A binder for this site on the single-stranded DNA-binding protein of Actinomycetota has to reconcile unlike surfaces. It must cover greasy leucine and phenylalanine side chains on a pair of strands, while meeting a glutamate-rich helical stretch and polar loops that carry arginines. The binder here is a nanobody, numbered sequentially along its chain. All structures and binding outcomes come from computed models of the complex, and none is measured.

Target: MAGDTTITIVGNLTADPELRFTPSGAAVANFTVASTPRIYDRQTGEWKDGEALFLRCNIWREAAENVAESLTRGARVIVSGRLKQRSFETREGEKRTVIEVEVDEIGPSLRYATAKVNKASRSGGFGSGSRPAPAQTSSASGDDPWGSAPASGSFGGGDDEPPF

Starting nanobody: QVQLQESGGGLVQPGGSLRLSCAASGSISSAHYNGWYRQAPGKQREQVATINRRGRIYYADSVKGRFTISRDNAKNTVYLQMNSLKPEDTAVYYCNATWYYGDGGNYTSWGQGTQVTVSS

The two are predicted to dock like this:
Amino acid sequence: MAGDTTITIVGNLTADPELRFTPSGAAVANFTVASTPRIYDRQTGEWKDGEALFLRCNIWREAAENVAESLTRGARVIVSGRLKQRSFETREGEKRTVIEVEVDEIGPSLRYATAKVNKASRSGGFGSGSRPAPAQTSSASGDDPWGSAPASGSFGGGDDEPPF
Amino acid sequence: QVQLQESGGGLVQPGGSLRLSCAASGSISSAHYNGWYRQAPGKQREQVATINRRGRIYYADSVKGRFTISRDNAKNTVYLQMNSLKPEDTAVYYCNATWYYGDGGNYTSWGQGTQVTVSS
Repeated sequence: MAGDTTITIVGNLTADPELRFTPSGAAVANFTVASTPRIYDRQTGEWKDGEALFLRCNIWREAAENVAESLTRGARVIVSGRLKQRSFETREGEKRTVIEVEVDEIGPSLRYATAKVNKASRSGGFGSGSRPAPAQTSSASGDDPWGSAPASGSFGGGDDEPPF
Repeated sequence: QVQLQESGGGLVQPGGSLRLSCAASGSISSAHYNGWYRQAPGKQREQVATINRRGRIYYADSVKGRFTISRDNAKNTVYLQMNSLKPEDTAVYYCNATWYYGDGGNYTSWGQGTQVTVSS
């Protein structure tokens, strides 16, 4: 949150996104975005592609499923998210560092394409399915998206992490 | 709070079949995902089969064609039919159900697990 480095990148998917489920049961989709600058080549007098920037992206939960169903290899996308650095050691003992994007928002670029948007079904969305509060109370007019503030403080000792 | 309980595990010979059941103490039809996972000794728990609210199903490659997940909303029960079992399917099998909160929170309930052992 505070101190996070945010980034917006526009580029093309290098492969179809794949939906996976972690050991804790969380849904995630992984994909790589290639952003290729155009540079002027003085020898040919033409604009050409420069070195591509490749960023691995992760998107979680319902959005992961939406990405896997909506986007395919080659799609031009706009991604907004937070940069994360991860370090690990290979079996040979080498330290490796990678930079990934934890995606907050993604959409297709319409610069060269059209898109049709289908509204996703709402999830059952509230802790135990037994809190339809609401179902009785909300049928009265309690459709208040602001009243469903996440129980964000409820993650004391949050234990179901992605295995990374 | 929805509680889950697996049953149907046991010892079976290679090539055999078992059907696991996951009974819920409350409604699971609104869960975003219902799934089966397994953990062999010394290994990380892995996804086996998942079914979403709309009925779309996701299988691990190692079980495609052999395992089938299904859900009976009237009985609040999720099933895993396991055919053509192999020794490498030996594990504790867990069911789960996940609900998402509106603005980013979630709730996942896990069962206690049932042992499946495939050996000659």

Each variant is built on the reference, the best design so far, and compared with it.

After the swap of nanobody tyrosine 100 to isoleucine, predicted affinity is far lower. The tyrosine, in CDR3, lies against the target's Arg61 and Glu62, whereas the variant finds no reliable binding position. A branched aliphatic group is probably a poor substitute for a broad, polar-tipped ring between charged neighbours.

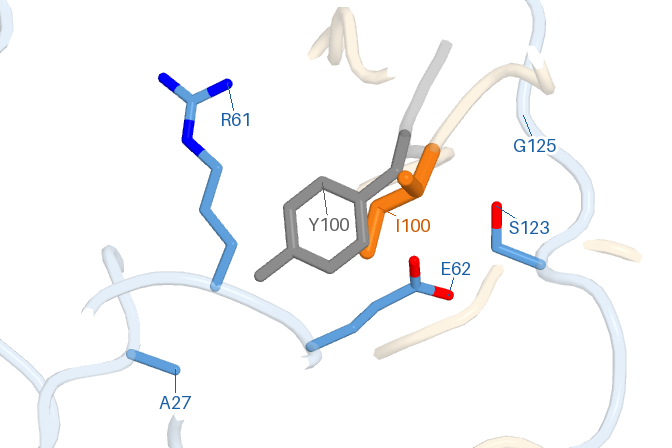
Tyrosine 100 to isoleucine near target Arg61 and Glu62, with old side chains gray, new ones orange and target residues blue. These views use one predicted model apiece and draw its polar contacts as dashes; the description keeps to bonds found in a majority of the models.

Between the reference and the variant taking asparagine 52 to tyrosine, the better predicted binder is the reference, by far. This CDR2 asparagine hydrogen-bonds to the target's Glu65. With tyrosine no convincing complex forms, perhaps because the ring is too large for a place suited to a short donor.

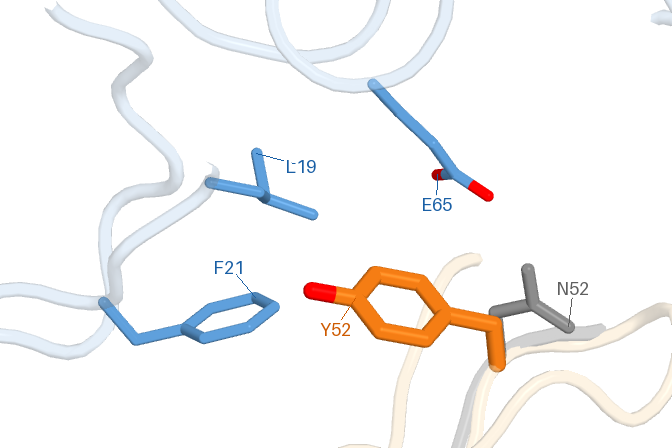
Asparagine 52 to tyrosine near target Leu19, Phe21 and Glu65.

With tyrosine 33 to tryptophan and threonine 50 to leucine, the modelled interaction is severely undermined. Both original residues touch the target's Phe21, and Tyr33, in CDR1, also contacts target Ala27 and hydrogen-bonds to Glu65. The variant does not dock convincingly. Crowding is plausible, but neither swap can be blamed individually.

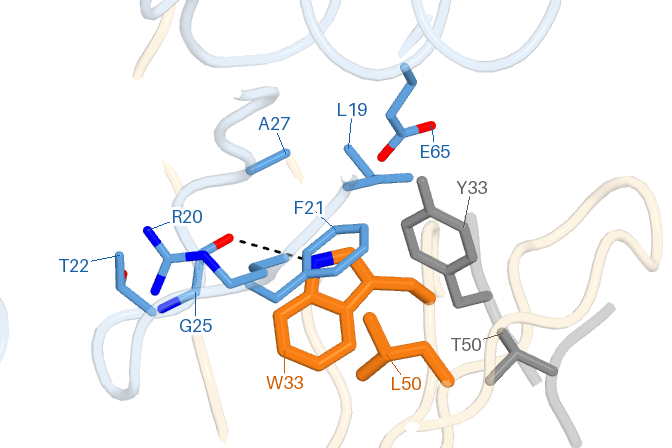
Tyrosine 33 to tryptophan and threonine 50 to leucine near target Phe21, Ala27 and Glu65.

Introduce glycine 104 to glutamine in CDR3 and predicted binding hardly moves. The glycine backbone hydrogen-bonds to the target's Arg61, while glutamine, in a shifted complex, only grazes that residue and Gln136. The backbone bond appears dispensable, and the glutamine is not kept.

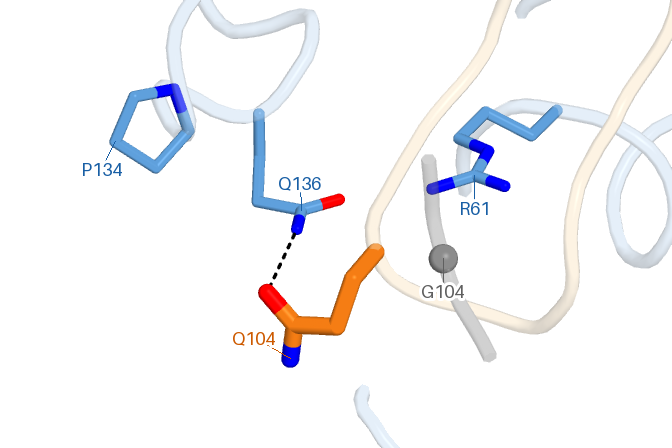
Glycine 104 to glutamine near target Arg61 and Gln136.

After arginine 56 to proline and tyrosine 58 to asparagine, both in CDR2, computed affinity falls sharply. Arg56 forms a salt bridge with the target's Glu69, and Tyr58 covers target Leu19 and Phe21 while hydrogen-bonding to Glu65. The variant has no dependable placement. Lost charge, lost aromatic cover or a backbone constrained by proline could each be responsible.

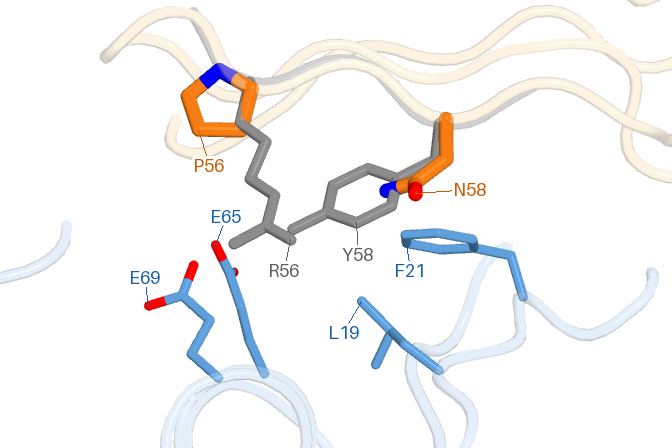
Arginine 56 to proline and tyrosine 58 to asparagine near target Leu19, Phe21, Glu65 and Glu69.

Set the reference against aspartate 103 to glycine, and the models strongly prefer the reference. The aspartate has no lasting contact with the target, yet the variant cannot be placed reliably. The contacts do not explain this, though glycine might loosen CDR3.

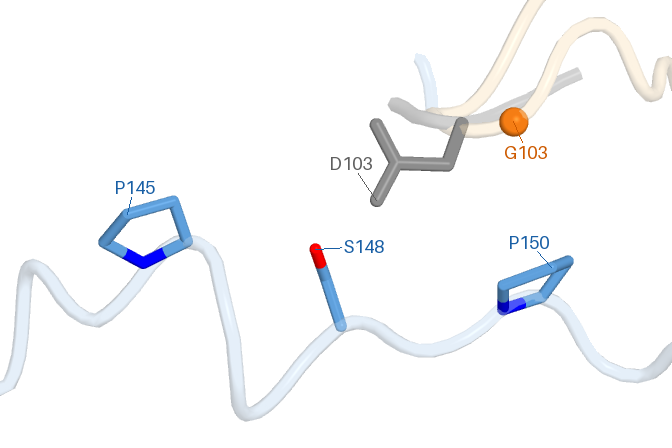
Aspartate 103 to glycine, with target Pro145, Ser148 and Pro150.

Through tyrosine 33 to arginine, the predicted interaction is reinforced. Arginine keeps the contact with the target's Phe21 and gives up Ala27, but turns the hydrogen bond with Glu65 into a salt bridge and reaches the backbone of Gly25. Its long stem and charged tip seem to suit this boundary between greasy and acidic surfaces.

The nanobody also resettles: its Asn52 trades target Glu65 for Glu69, its Tyr100 hydrogen-bonds to Glu65, its Ser30 meets Gly124, and its His32 loses its hold on Glu62. This variant becomes the reference.

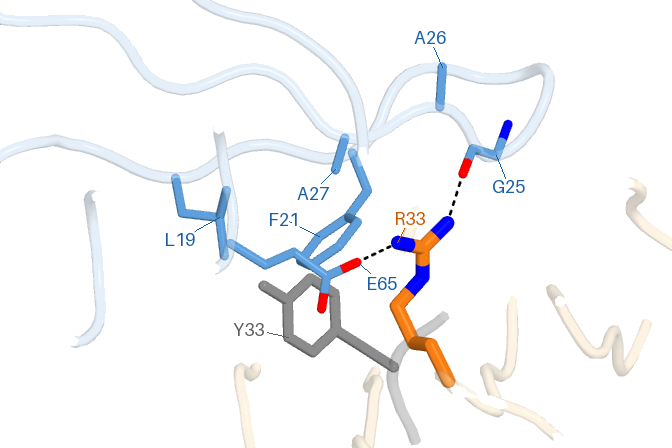
Tyrosine 33 to arginine near target Phe21, Gly25 and Glu65.

Combine histidine 32 to asparagine with arginine 53 to lysine and there is no appreciable shift in predicted binding. Position 32 skims the target's Glu62 and Ser121 either way, and position 53 only brushes the target loop around Arg122. Both seem peripheral now, and although the nanobody moves and sheds some loop contacts, the reference stands.

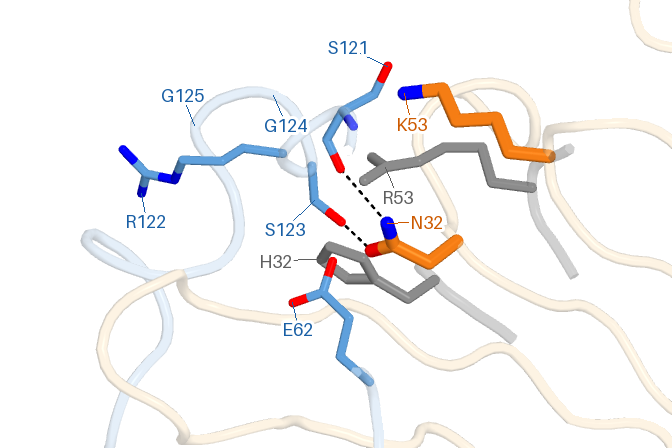
Histidine 32 to asparagine and arginine 53 to lysine near target Glu62, Ser121 and Arg122.

After serine 30 to alanine and arginine 33 to isoleucine, expected affinity is much lower. Ser30 rests on the target's Gly124, while Arg33 links target Phe21, Gly25 and Glu65. No credible complex remains. Isoleucine cannot supply arginine's polar bonds, a likely cause, although the two swaps are not separated.

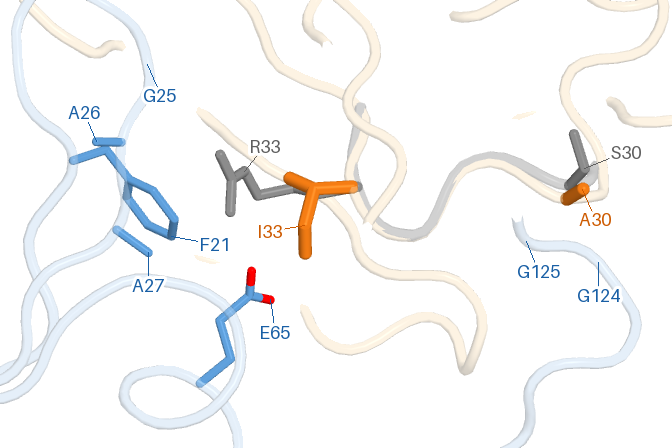
Serine 30 to alanine and arginine 33 to isoleucine near target Phe21, Gly25, Glu65 and Gly124.

Of the reference and the variant with arginine 53 to lysine alone, neither is the better predicted binder. Both cations barely reach the target loop around Ser121 and Ser123. Nanobody Ser30 exchanges its contact with target Gly124 for a backbone hydrogen bond to Ser123, with no evident benefit, so the reference stays.

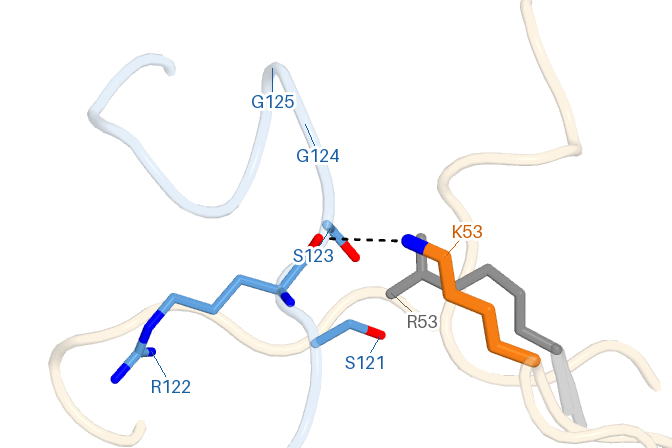
Arginine 53 to lysine beside the target loop from Ser121 to Gly125.

With arginine 56 to lysine and tyrosine 101 to leucine, the modelled interaction is essentially undisturbed. Lysine lies against the target's Glu69 as arginine does. Leucine, in CDR3, loses the tyrosine's contacts with target Phe126, Arg131 and Pro132, which suggests that this stretch contributes little. Neither swap is retained.

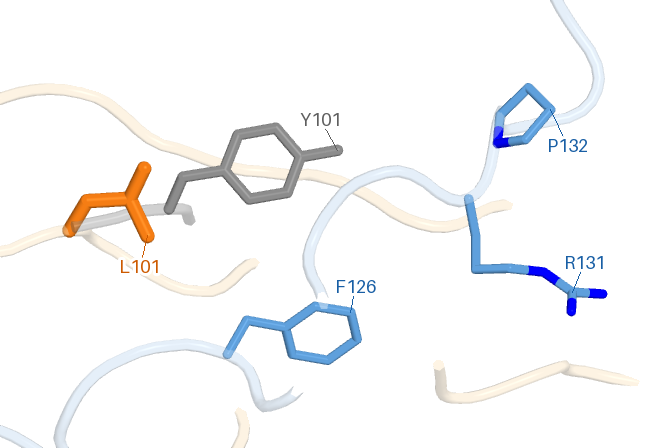
Tyrosine 101 to leucine near target Phe126, Arg131 and Pro132.

Introduce glycine 104 to aspartate and what follows is no real change in computed binding. The target's Arg61 might seem a natural partner, but aspartate, like glycine in this reference, scarcely touches it. No salt bridge forms, and the reference is unchanged.

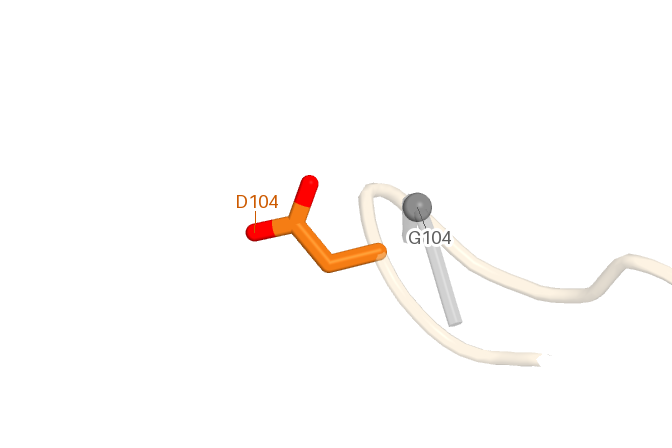
Glycine 104 to aspartate, with no target residue close enough to be drawn.

After arginine 53 to lysine and asparagine 106 to glutamate, predicted affinity is higher. Lys53 makes no steady contact. In CDR3, however, where asparagine only grazes the target's Arg61, the longer, negatively charged glutamate lies against it and forms a salt bridge. Since the lysine alone makes no difference, the glutamate probably supplies the gain.

As the complex adjusts, nanobody Asn52 regains target Glu65 and His32 meets Ser123, while nanobody Ser30 and Trp99 lose target Gly124 and Phe126. Both swaps pass into the new reference.

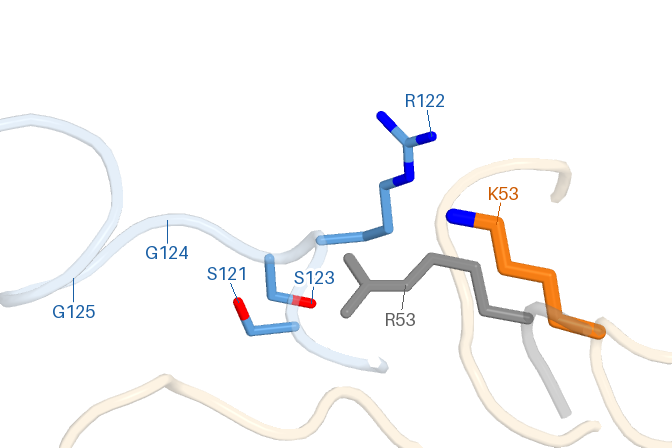
Arginine 53 to lysine near target Ser121, Arg122 and Ser123.

Between this reference and the variant taking tyrosine 107 to arginine, the models find no clear winner. Neither side chain at this CDR3 position engages the target consistently, so the added charge apparently has no partner. The tyrosine stays.

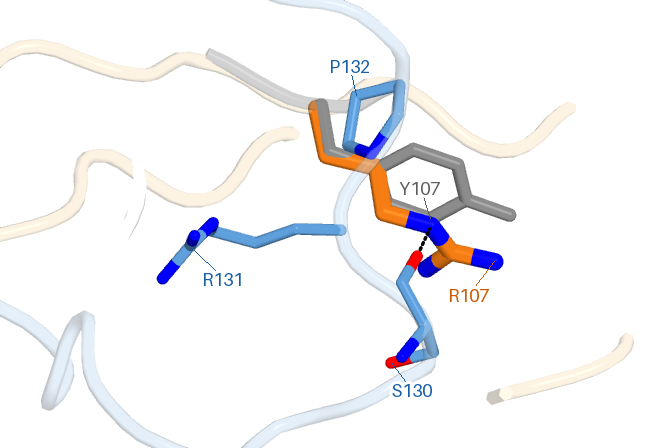
Tyrosine 107 to arginine, with target Ser130, Arg131 and Pro132.

Owing to arginine 33 to threonine, the predicted interaction is greatly weakened. Threonine still hydrogen-bonds to the target's Glu65, but the salt bridge and the contacts with target Phe21 and Gly25 disappear. The nanobody shifts, its His32 leaving target Ser123 and its Tyr100 no longer packing against Glu65. A short, neutral side chain seems unable to span these partners.

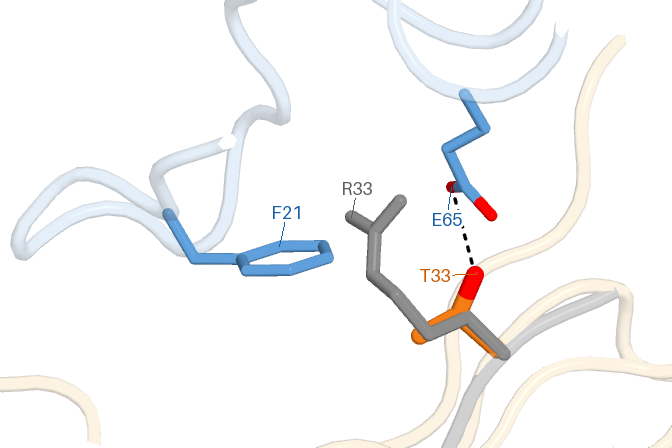
Arginine 33 to threonine near target Phe21 and Glu65.

Pair glycine 104 to aspartate with glycine 105 to threonine and modelled binding stays about level. Neither glycine holds the target. Asp104 merely brushes target Arg61 and Thr137, while Thr105 hydrogen-bonds to Arg131 and touches Pro134. Nanobody Tyr107 gains target Pro132, and Arg33 packs less against Glu65. The added contacts bring no net advantage, and the pair is dropped.

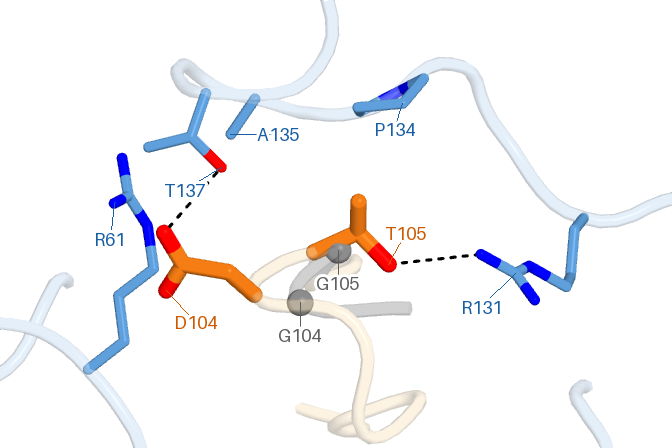
Glycine 104 to aspartate and glycine 105 to threonine near target Arg61, Arg131 and Pro134.

After arginine 33 to serine and tyrosine 100 to isoleucine, computed affinity is far lower. Both original residues bond to the target's Glu65, with Arg33 also on target Phe21 and Tyr100 on Arg61 and Glu62. The variant has no trustworthy binding position. Earlier single swaps at each site suggest that either loss could suffice.

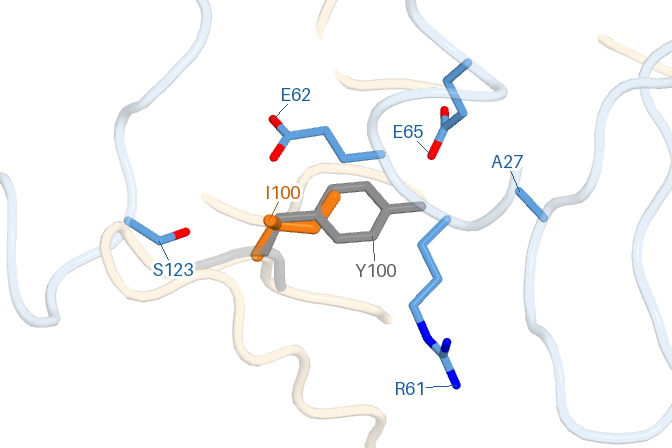
Tyrosine 100 to isoleucine near target Arg61, Glu62 and Glu65.

The best design therefore carries tyrosine 33 to arginine, arginine 53 to lysine and asparagine 106 to glutamate. Its interface is modelled with confidence, and it is predicted to bind far better than the starting nanobody.

Final nanobody: QVQLQESGGGLVQPGGSLRLSCAASGSISSAHRNGWYRQAPGKQREQVATINKRGRIYYADSVKGRFTISRDNAKNTVYLQMNSLKPEDTAVYYCNATWYYGDGGEYTSWGQGTQVTVSS

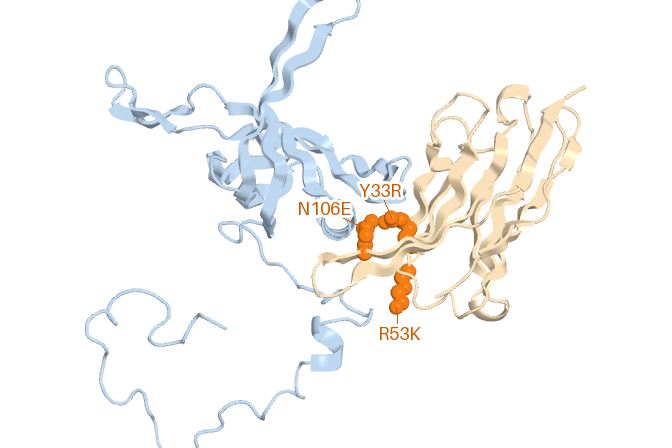
The whole final complex, with the target pale blue, the nanobody pale orange and the side chains that differ from the start as orange spheres.

For this target, the predictions favor a binder that covers Phe21 and answers the surrounding charges. Nanobody position 33 does best with arginine, long enough to join target Phe21, Gly25 and Glu65. Position 52 suits a small hydrogen-bond donor toward Glu65 and Glu69, position 100 a tyrosine across Arg61, Glu62 and Glu65, and position 106 a glutamate facing Arg61.

Around this core, the modelled nanobody uses Tyr37, Gln47, Thr50 and Tyr58 to cover target Phe21, Arg54 and Arg56 to meet Glu69, and framework Gln44, Arg45 and Trp110 to hold Pro23 and Ser24, though none of these is tested alone. The predictions argue against short side chains at 33, a bulky ring at 52, isoleucine at 100 and glycine at 103. They show little reward for the swaps at 53, 104, 105 and 107, or for extra contacts with the target's loops beyond Ser121.